# Substitutions in a minibinder against a GST C-terminal domain-containing protein

The target was a GST C-terminal domain-containing protein from *Pseudoalteromonas aurantia*.

Target sequence: MAGLYAALSTTVFDVDPQKHAHIDTWASMLSIYAFRALITDYIIEIKNPSGPNGELNFEKLKNAQPAVLNTLQTINTQLAERDFLITEQFSLADAIILPILGYHMQLPGDLNLLAEFPNLVKYYQRLSALPFCKGVLHTAKPLN

Starting minibinder sequence: DEEEDKKKIKEIVEAVINGEATEEDFKILEKIFKKRYDDALKIIIKFLEKNGPYPKSSELVLKFIYLFLSHLLNI

The predicted pose of the binder on its target:
Amino acid sequence: MAGLYAALSTTVFDVDPQKHAHIDTWASMLSIYAFRALITDYIIEIKNPSGPNGELNFEKLKNAQPAVLNTLQTINTQLAERDFLITEQFSLADAIILPILGYHMQLPGDLNLLAEFPNLVKYYQRLSALPFCKGVLHTAKPLN
Amino acid sequence: DEEEDKKKIKEIVEAVINGEATEEDFKILEKIFKKRYDDALKIIIKFLEKNGPYPKSSELVLKFIYLFLSHLLNI
Repeated sequence: MAGLYAALSTTVFDVDPQKHAHIDTWASMLSIYAFRALITDYIIEIKNPSGPNGELNFEKLKNAQPAVLNTLQTINTQLAERDFLITEQFSLADAIILPILGYHMQLPGDLNLLAEFPNLVKYYQRLSALPFCKGVLHTAKPLN
Repeated sequence: DEEEDKKKIKEIVEAVINGEATEEDFKILEKIFKKRYDDALKIIIKFLEKNGPYPKSSELVLKFIYLFLSHLLNI
């Protein structure tokens, strides 16, 4: 992660070099821990249910939800009133988290825990409208 | 086996960077990812680190993650 951050700094970052450590810390957290909590332990279970007769494993999902909520709250607190997660520009942190939020947004009913964080929903919608994000989202397939 | 999977991941990431990745490439990546989820992600990131700055690095990262998640979630 640190090397990826440094390699991208001339093309992705248009920000004060003193912010590089902050972006690197968040990119590491998002790519490992947020991905595990939001995708691996949650959305993947929903898409590949391990419950009886191929049904949702509600106990497993309930046990996973505190980590999802804690992760979303951590991201929400960092976002605060910013336009971008870390800096005043689109950064690696935004690039990692946007696809994760996009798939979480598609979860049905009570499984969509992102709905409890309206600022994160607005953040996703705002960044999804950027020309290069809109092009990528057009090619992404929806959850069923 | 592990070394073959790492080689495949690197080839697929290079194809994504060059805009040449296919649906078959992502199916292969999905099979590897189901076996070694954390290792596959780390290999992808390390490969991007070693290949230096990219003219549209943020767009490539966003596109790669979206395409990868689409295949991972079997959508």

All structures and outcomes were computed rather than measured, with each effect drawn from a comparison of predicted interfaces.

## 1. Y54R and S70R

In the starting design, the first reference, loop residue Y54 grazed target T11, and helix 4 residue S70 grazed target Y103 and K141. Put simply, the mutant was predicted to bind about as well as before, and the reference was kept. R54 found no stable partner. R70 hydrogen-bonded to the target T139 backbone but lay near the positive K141, so repulsion may have offset that gain.

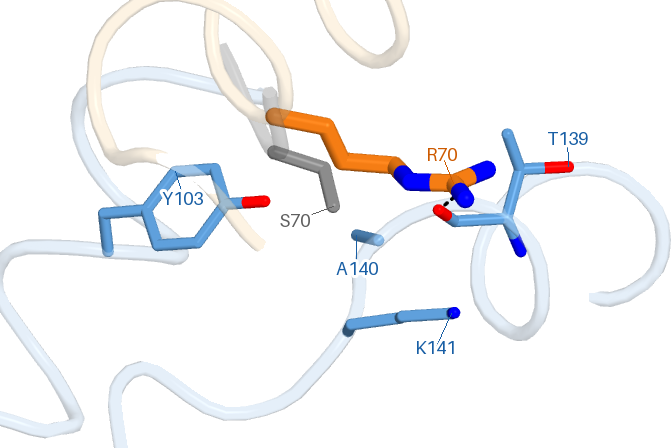
S70R beside target Y103, T139 and K141, with the old side chain in gray, the new one in orange and target residues in blue. The close-ups each come from a single predicted structure, whose polar contacts are dashed; the text counts only contacts that most of the models share.

## 2. S58L

Binder S58, in helix 4, rested against target F90. With S58L included, the binder was predicted to outbind the reference, and it became the new reference. Leucine kept the F90 contact and also reached target S91. The larger, nonpolar side chain probably covered the aromatic surface better than serine had.

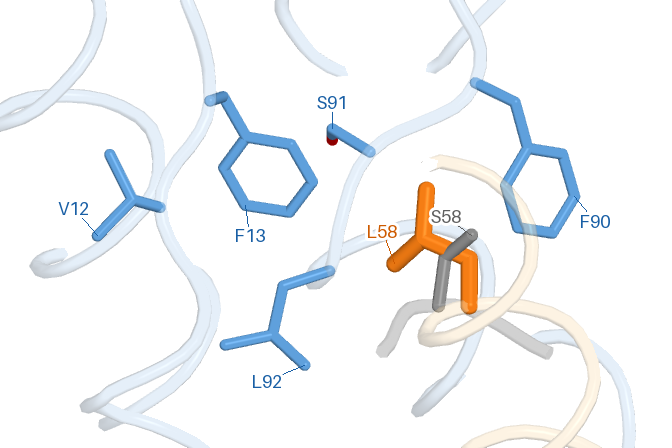
S58L beside target F90, S91 and L92.

## 3. K63Y, L69F and I75R

In helix 4, K63 touched target V136 and hydrogen-bonded to T139, while L69 sat among target F35, I39, P99, I100 and Y103. The terminal I75 touched target Y103 and L143. Predicted target engagement was greatly reduced, and the mutant was discarded. No reliable binding arrangement emerged. Crowding at position 69 or a charge replacing nonpolar I75 may have contributed, but neither was tested alone.

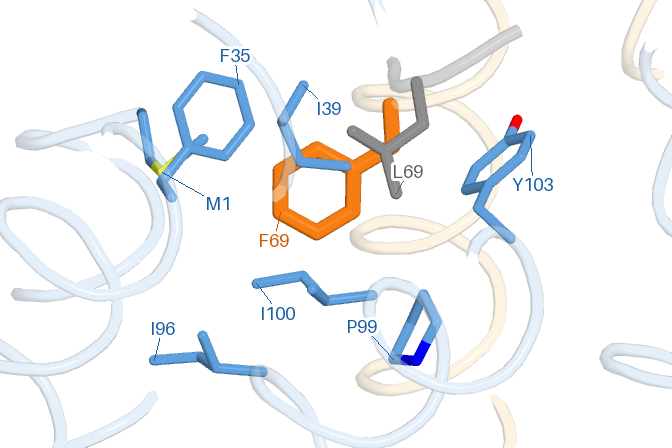
L69F among target F35, I39, P99, I100 and Y103.

## 4. I45E

Binder I45, in helix 3, lay against target A7. Put simply, I45E made the binder stick less tightly in the prediction, and it was not kept. The mutant could not be placed on the target with confidence. Glutamate probably suited this nonpolar contact poorly, since burying an unpaired charge is costly.

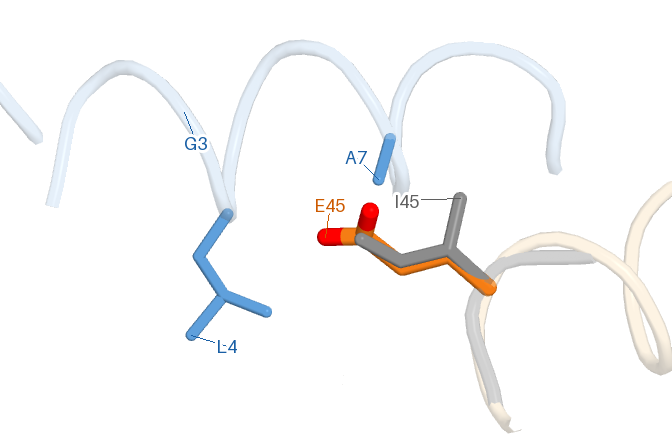
I45E near target G3, L4 and A7, with the mutant superposed on the reference pose.

## 5. P53K and Y66W

Loop residue P53 touched target V12, and helix 4 residue Y66 contacted target P99, Y103, V136, L137 and A140. With both substitutions included, the binder was expected to outbind the reference, which it replaced.

K53 had no lasting contact, whereas W66 lay against target P99, G102, Y103 and L137 and hydrogen-bonded to T139 and, through backbone, to Y103. The binder shifted, bringing its I45 and L58 onto target L92. A ring able to both pack and donate a hydrogen bond plausibly suited position 66, although P53K may have shared in the effect.

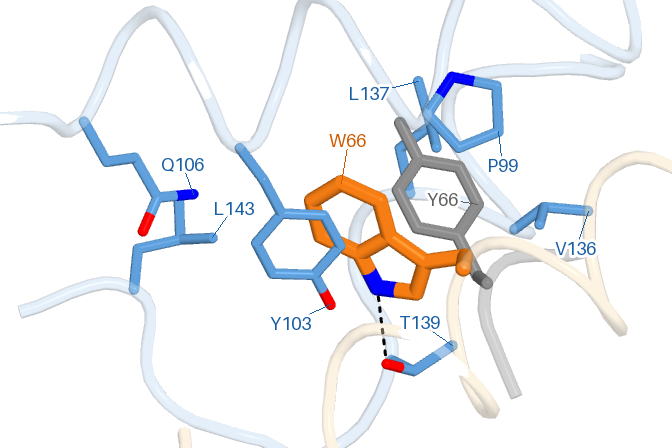
Y66W beside target P99, Y103, L137 and T139.

## 6. L69F, L72V and I75L

Binder L69 occupied the target pocket between F35 and Y103, L72 in the same helix touched target I44, and I75 touched target K47 and Y103. The computed effect on target engagement was a reduction, so the reference stood.

F69 kept the pocket contacts and added target M1, V72 traded I44 for F35, and L75 reached target K141, P142 and L143. However, the binder moved, and its I45 and L58 left target L92. The bulkier ring may have displaced helix 4, though its role was not isolated.

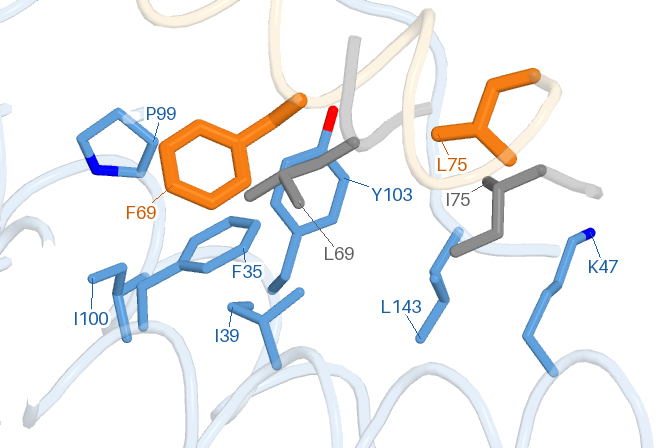
L69F and I75L with target F35, I39, K47, P99, Y103 and L143.

## 7. I45L and K63F

Binder I45 now rested on target L92 and I96, and K63 touched target V136. Put simply, the pair was predicted to make binding much weaker, and it was dropped. No dependable pose was found. Leucine branches farther from the backbone than isoleucine and may have fitted less well, but K63F could equally have been responsible.

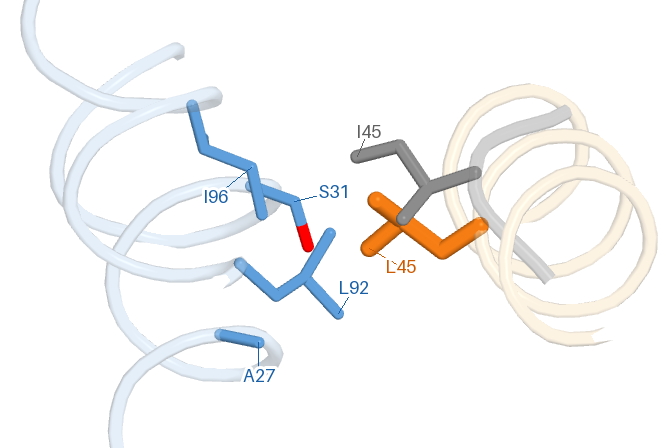
I45L near target S31, L92 and I96, with the mutant superposed on the reference pose.

## 8. Y54P and N74F

Both binder positions lay in loops, with Y54 brushing target S9, T10 and F90, and N74 brushing target N48. With these substitutions, the binder was predicted to underperform the reference, which was retained.

P54 met target F13, and F74 spread over target K47, Y103 and K141 to L143. The pose changed, and binder I45 and L58 again lost target L92. New contacts at the edges apparently did not make up for that packing.

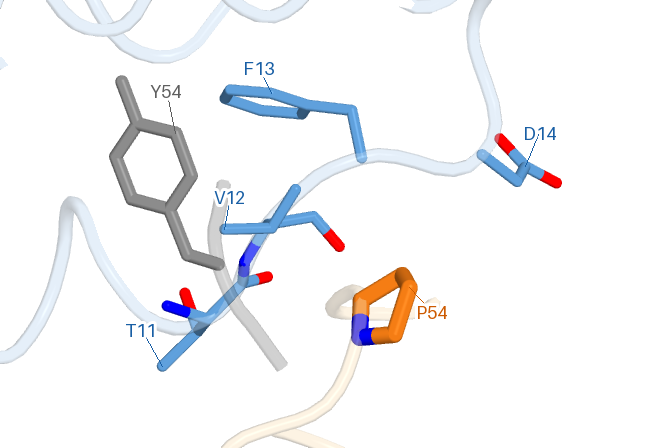
Y54P near target T11, V12 and F13, with the reference binder superposed on the mutant pose.

## 9. L41I and L69I

Helix 3 residue L41 touched target S31 and F35, and L69 sat in the pocket of target F35, I39, P99, I100 and Y103. Modelled target engagement improved, and this mutant became the reference.

I41 moved to target I32, while I69 kept the same partners as leucine. Binder F68 and L72 gained contact with target F35, and binder Y37 hydrogen-bonded to the target S31 backbone. Changing shape without changing size or nonpolar character may have let the helices settle around F35, though neither substitution could be credited alone.

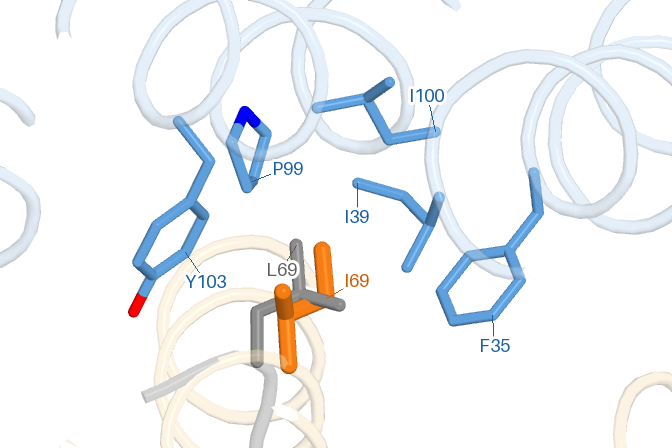
L69I among target F35, I39, P99, I100 and Y103.

## 10. V61T, I69T and L72I

Along helix 4, V61 touched target L92 and A95, I69 filled the nonpolar pocket, and L72 touched target F35 and I44. Put simply, the mutant was expected to stick far less tightly, and it was rejected. Its position on the target was uncertain. The two threonines would have put hydroxyl groups against nonpolar surfaces, a likely penalty that could not be separated from L72I.

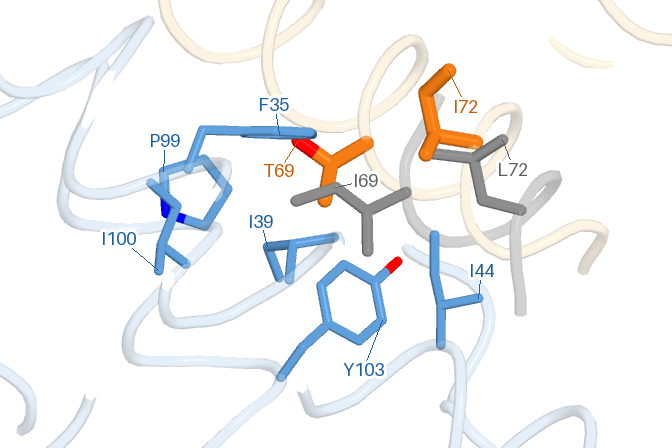
I69T and L72I with target F35, I39, I44, P99 and Y103.

## 11. L58R, L72F and I75L

Binder L58 lay on target F90, S91 and L92, L72 on target F35 and I44, and I75 on target Y103. With all three substitutions included, predicted binding fell far below that of the reference, which stayed in place.

R58 left target S91 and L92 for F13 and F132, F72 added target I39, and L75 extended to target K47 and K141 to L143. The binder shifted, pulling its Y37 and D38 off target I32 and bringing its K34 near the like-charged target K141. The charge at position 58 and the displacement may have outweighed the added packing.

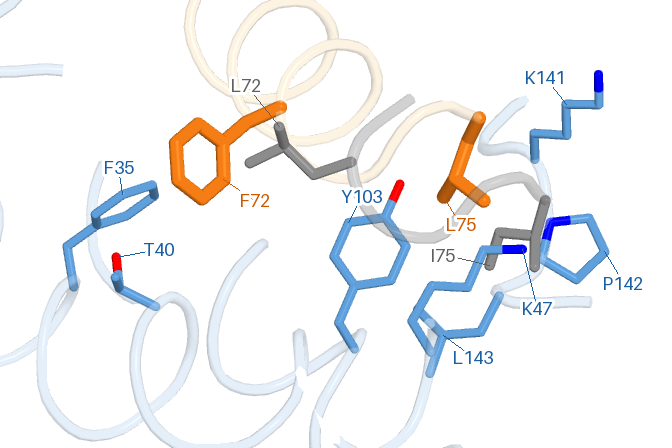
I75L and L72F with target F35, K47, Y103, K141 and L143.

## 12. D38N and L73Y

Loop residue D38 touched target I32, and helix 4 residue L73 contacted target I43, I44, K47 and Y103. Computed target engagement was sharply reduced, and neither substitution was carried forward.

N38 only skimmed target I32 and R36. Y73 made a backbone hydrogen bond with target N48 but kept only I44 of its former partners, and binder N74 lost its own bond to N48. Tyrosine may have been too large for the leucine site, although D38N also removed a negative charge near target R36.

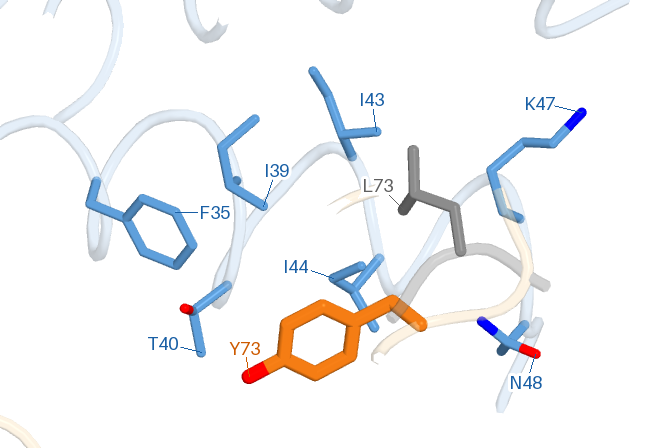
L73Y beside target I43, I44, K47 and N48.

## 13. F33Y, E49R and W66H

Helix 2 residue F33 had no consistent target contact, and helix 3 residue E49 grazed target L92. W66 lay against target P99, G102, Y103, V136 and L137. Put simply, the mutant was predicted to stick far more tightly, and it took over as the reference.

Y33 rested on target F35 and T40 and hydrogen-bonded to T40. R49 touched target L92 and formed a salt bridge with D24, which glutamate could not have done. H66 contacted target P99, Y103, L137 and A140, with backbone hydrogen bonds to Y103 and L137. Well-matched polar partners around the nonpolar core probably explained the gain, but the individual shares remained unknown.

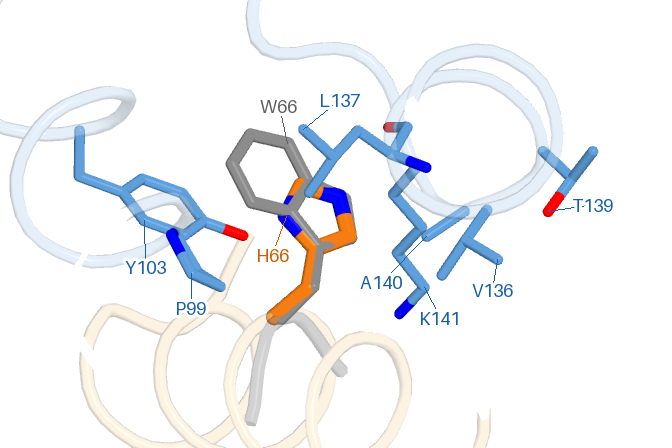
W66H beside target P99, Y103, L137 and A140.

## 14. I45E and I75L

Binder I45 rested on target L92 and I96, and I75 touched target Y103. With this pair included, the binder was expected to underperform the reference by a wide margin, and the pair was dropped. L75 added target K47, but E45 held no steady contact and binder I41 lost target S31. Since I45E alone had lowered predicted binding, it was the likelier cause.

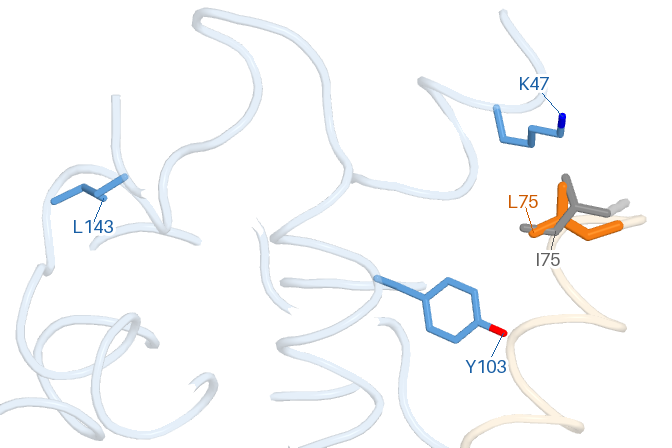
I75L beside target K47, Y103 and L143.

## 15. E59W

Helix 4 residue E59 lay against target F132 and V136. Predicted target engagement was greatly reduced, and the reference was kept. W59 touched the same residues. Elsewhere, binder Y33 lost its packing against target T40, while a few other contacts appeared. These modest changes did not explain the size of the effect.

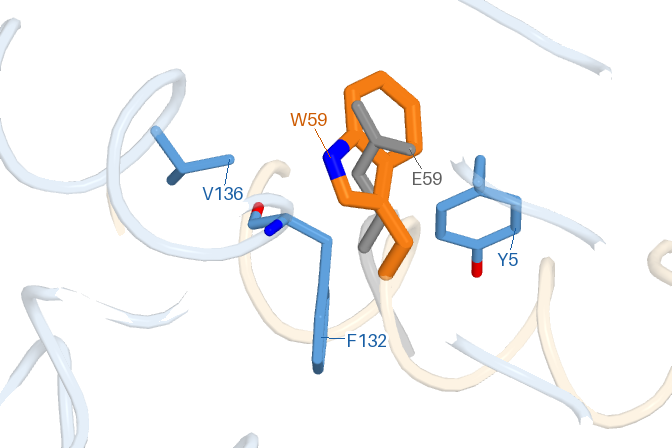
E59W beside target Y5, F132 and V136.

## 16. I45E and Y54K

Binder I45 contacted target L92 and I96, while Y54 brushed target F13 and F90. Put simply, these substitutions made modelled binding much weaker, and they were not retained. Neither new side chain found a stable partner. The binder shifted and lost the salt bridge between its R49 and target D24, suggesting that I45 had helped to hold helix 3 in place.

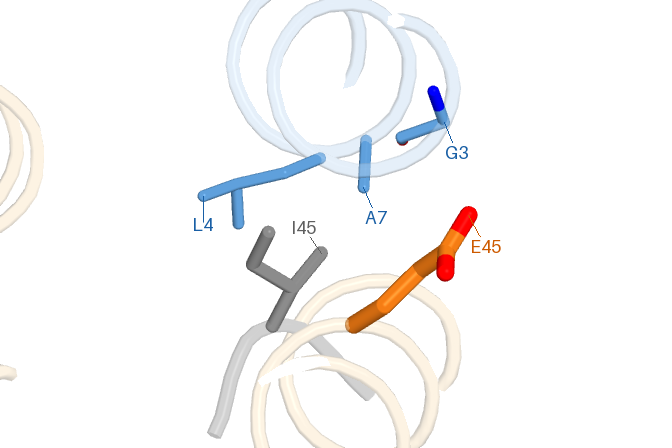
I45E near target G3, L4 and A7, with the reference binder superposed on the mutant pose.

## 17. Y37R, K42H and I45L

Loop residue Y37 lay on target R36 and T40. In helix 3, K42 grazed target S28, S31 and I32, and I45 touched target L92 and I96. With all three replaced, the binder was predicted to trail the reference badly, and the mutant was set aside.

In a shifted pose, R37 made no lasting contact, H42 only skimmed target I32, and L45 met target S31 instead of the nonpolar patch. Repulsion from target R36 and a poorer fit at position 45 were both plausible causes.

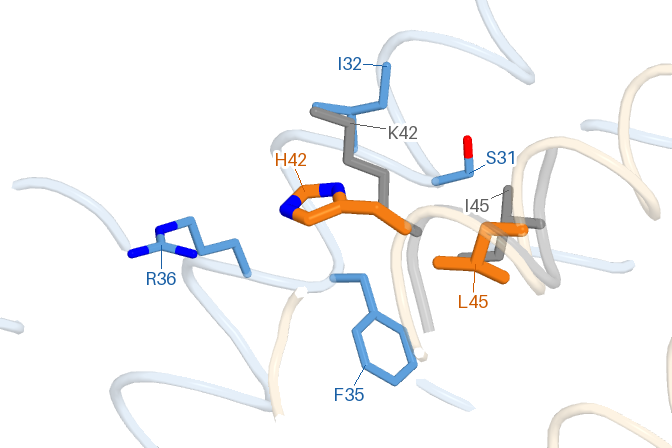
I45L and K42H near target S31, I32, F35 and R36, with the reference binder superposed on the mutant pose.

## 18. I45E and S70A

Binder I45 sat on target L92 and I96, and S70 made only glancing contact with target Y103. Computed target engagement was much lower, and the reference was unchanged. A70 still grazed Y103, while E45 turned to target S28 and S31 and hydrogen-bonded to S28 as the binder shifted. A polar partner apparently could not replace the lost nonpolar packing.

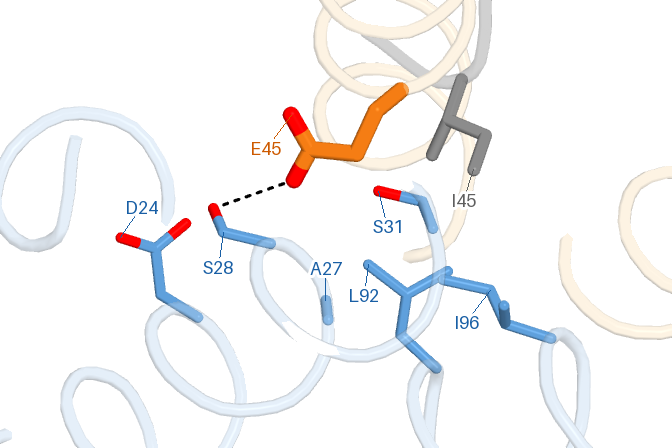
I45E with target S28, S31, L92 and I96.

## Final design

Mutant 13 was the best overall and was predicted to bind far better than the starting design, with a confidently modelled interface. It carried F33Y, L41I, E49R, P53K, S58L, Y66H (by way of tryptophan) and L69I.

Final sequence: DEEEDKKKIKEIVEAVINGEATEEDFKILEKIYKKRYDDAIKIIIKFLRKNGKYPKSLELVLKFIHLFISHLLNI

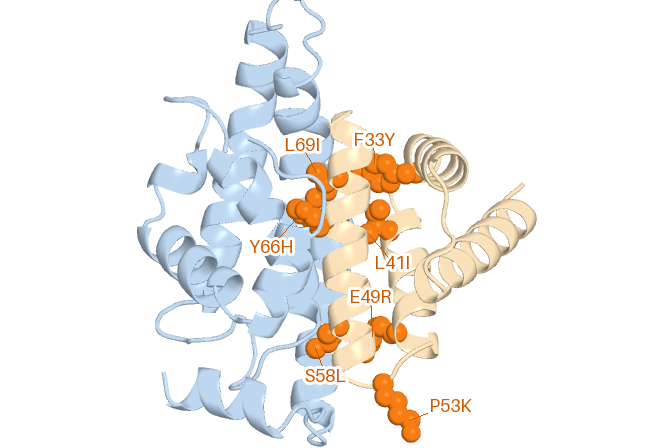
The final complex, with the target in pale blue, the binder in pale orange and side chains that differ from the start as orange spheres.

## What the predictions favored

The predictions favored an aliphatic face on binder helix 4. L58 and V61 covered the region from target F90 to A95, L62 and I65 met target P99, I69 filled the pocket between target F35 and Y103, and L72 and L73 rested on target I44. In helix 3, I41 lay on target S31 and F35, and I45 on target L92 and I96. Only leucine at 58 and the preference for isoleucine over glutamate at 45 were supported by single substitutions among these positions.

Around this core, the predictions favored side chains with matched polar partners, which were tested as a group: tyrosine at 33 for target T40, arginine at 49 for target D24, and a hydrogen-bonding ring at 66, finally histidine, between target Y103 and L137.

The clearest substitutions to avoid were glutamate at 45 and tryptophan at 59. Tested only in combination, leucine at 45, arginine at 37 or 58, threonine at 61 or 69, and aromatic residues at 63, 69, 72 or 73 also accompanied weaker predicted binding. Extra contacts from binder positions 74 and 75 never came with a predicted gain, so the predictions favored preserving the core packing over extending its edges.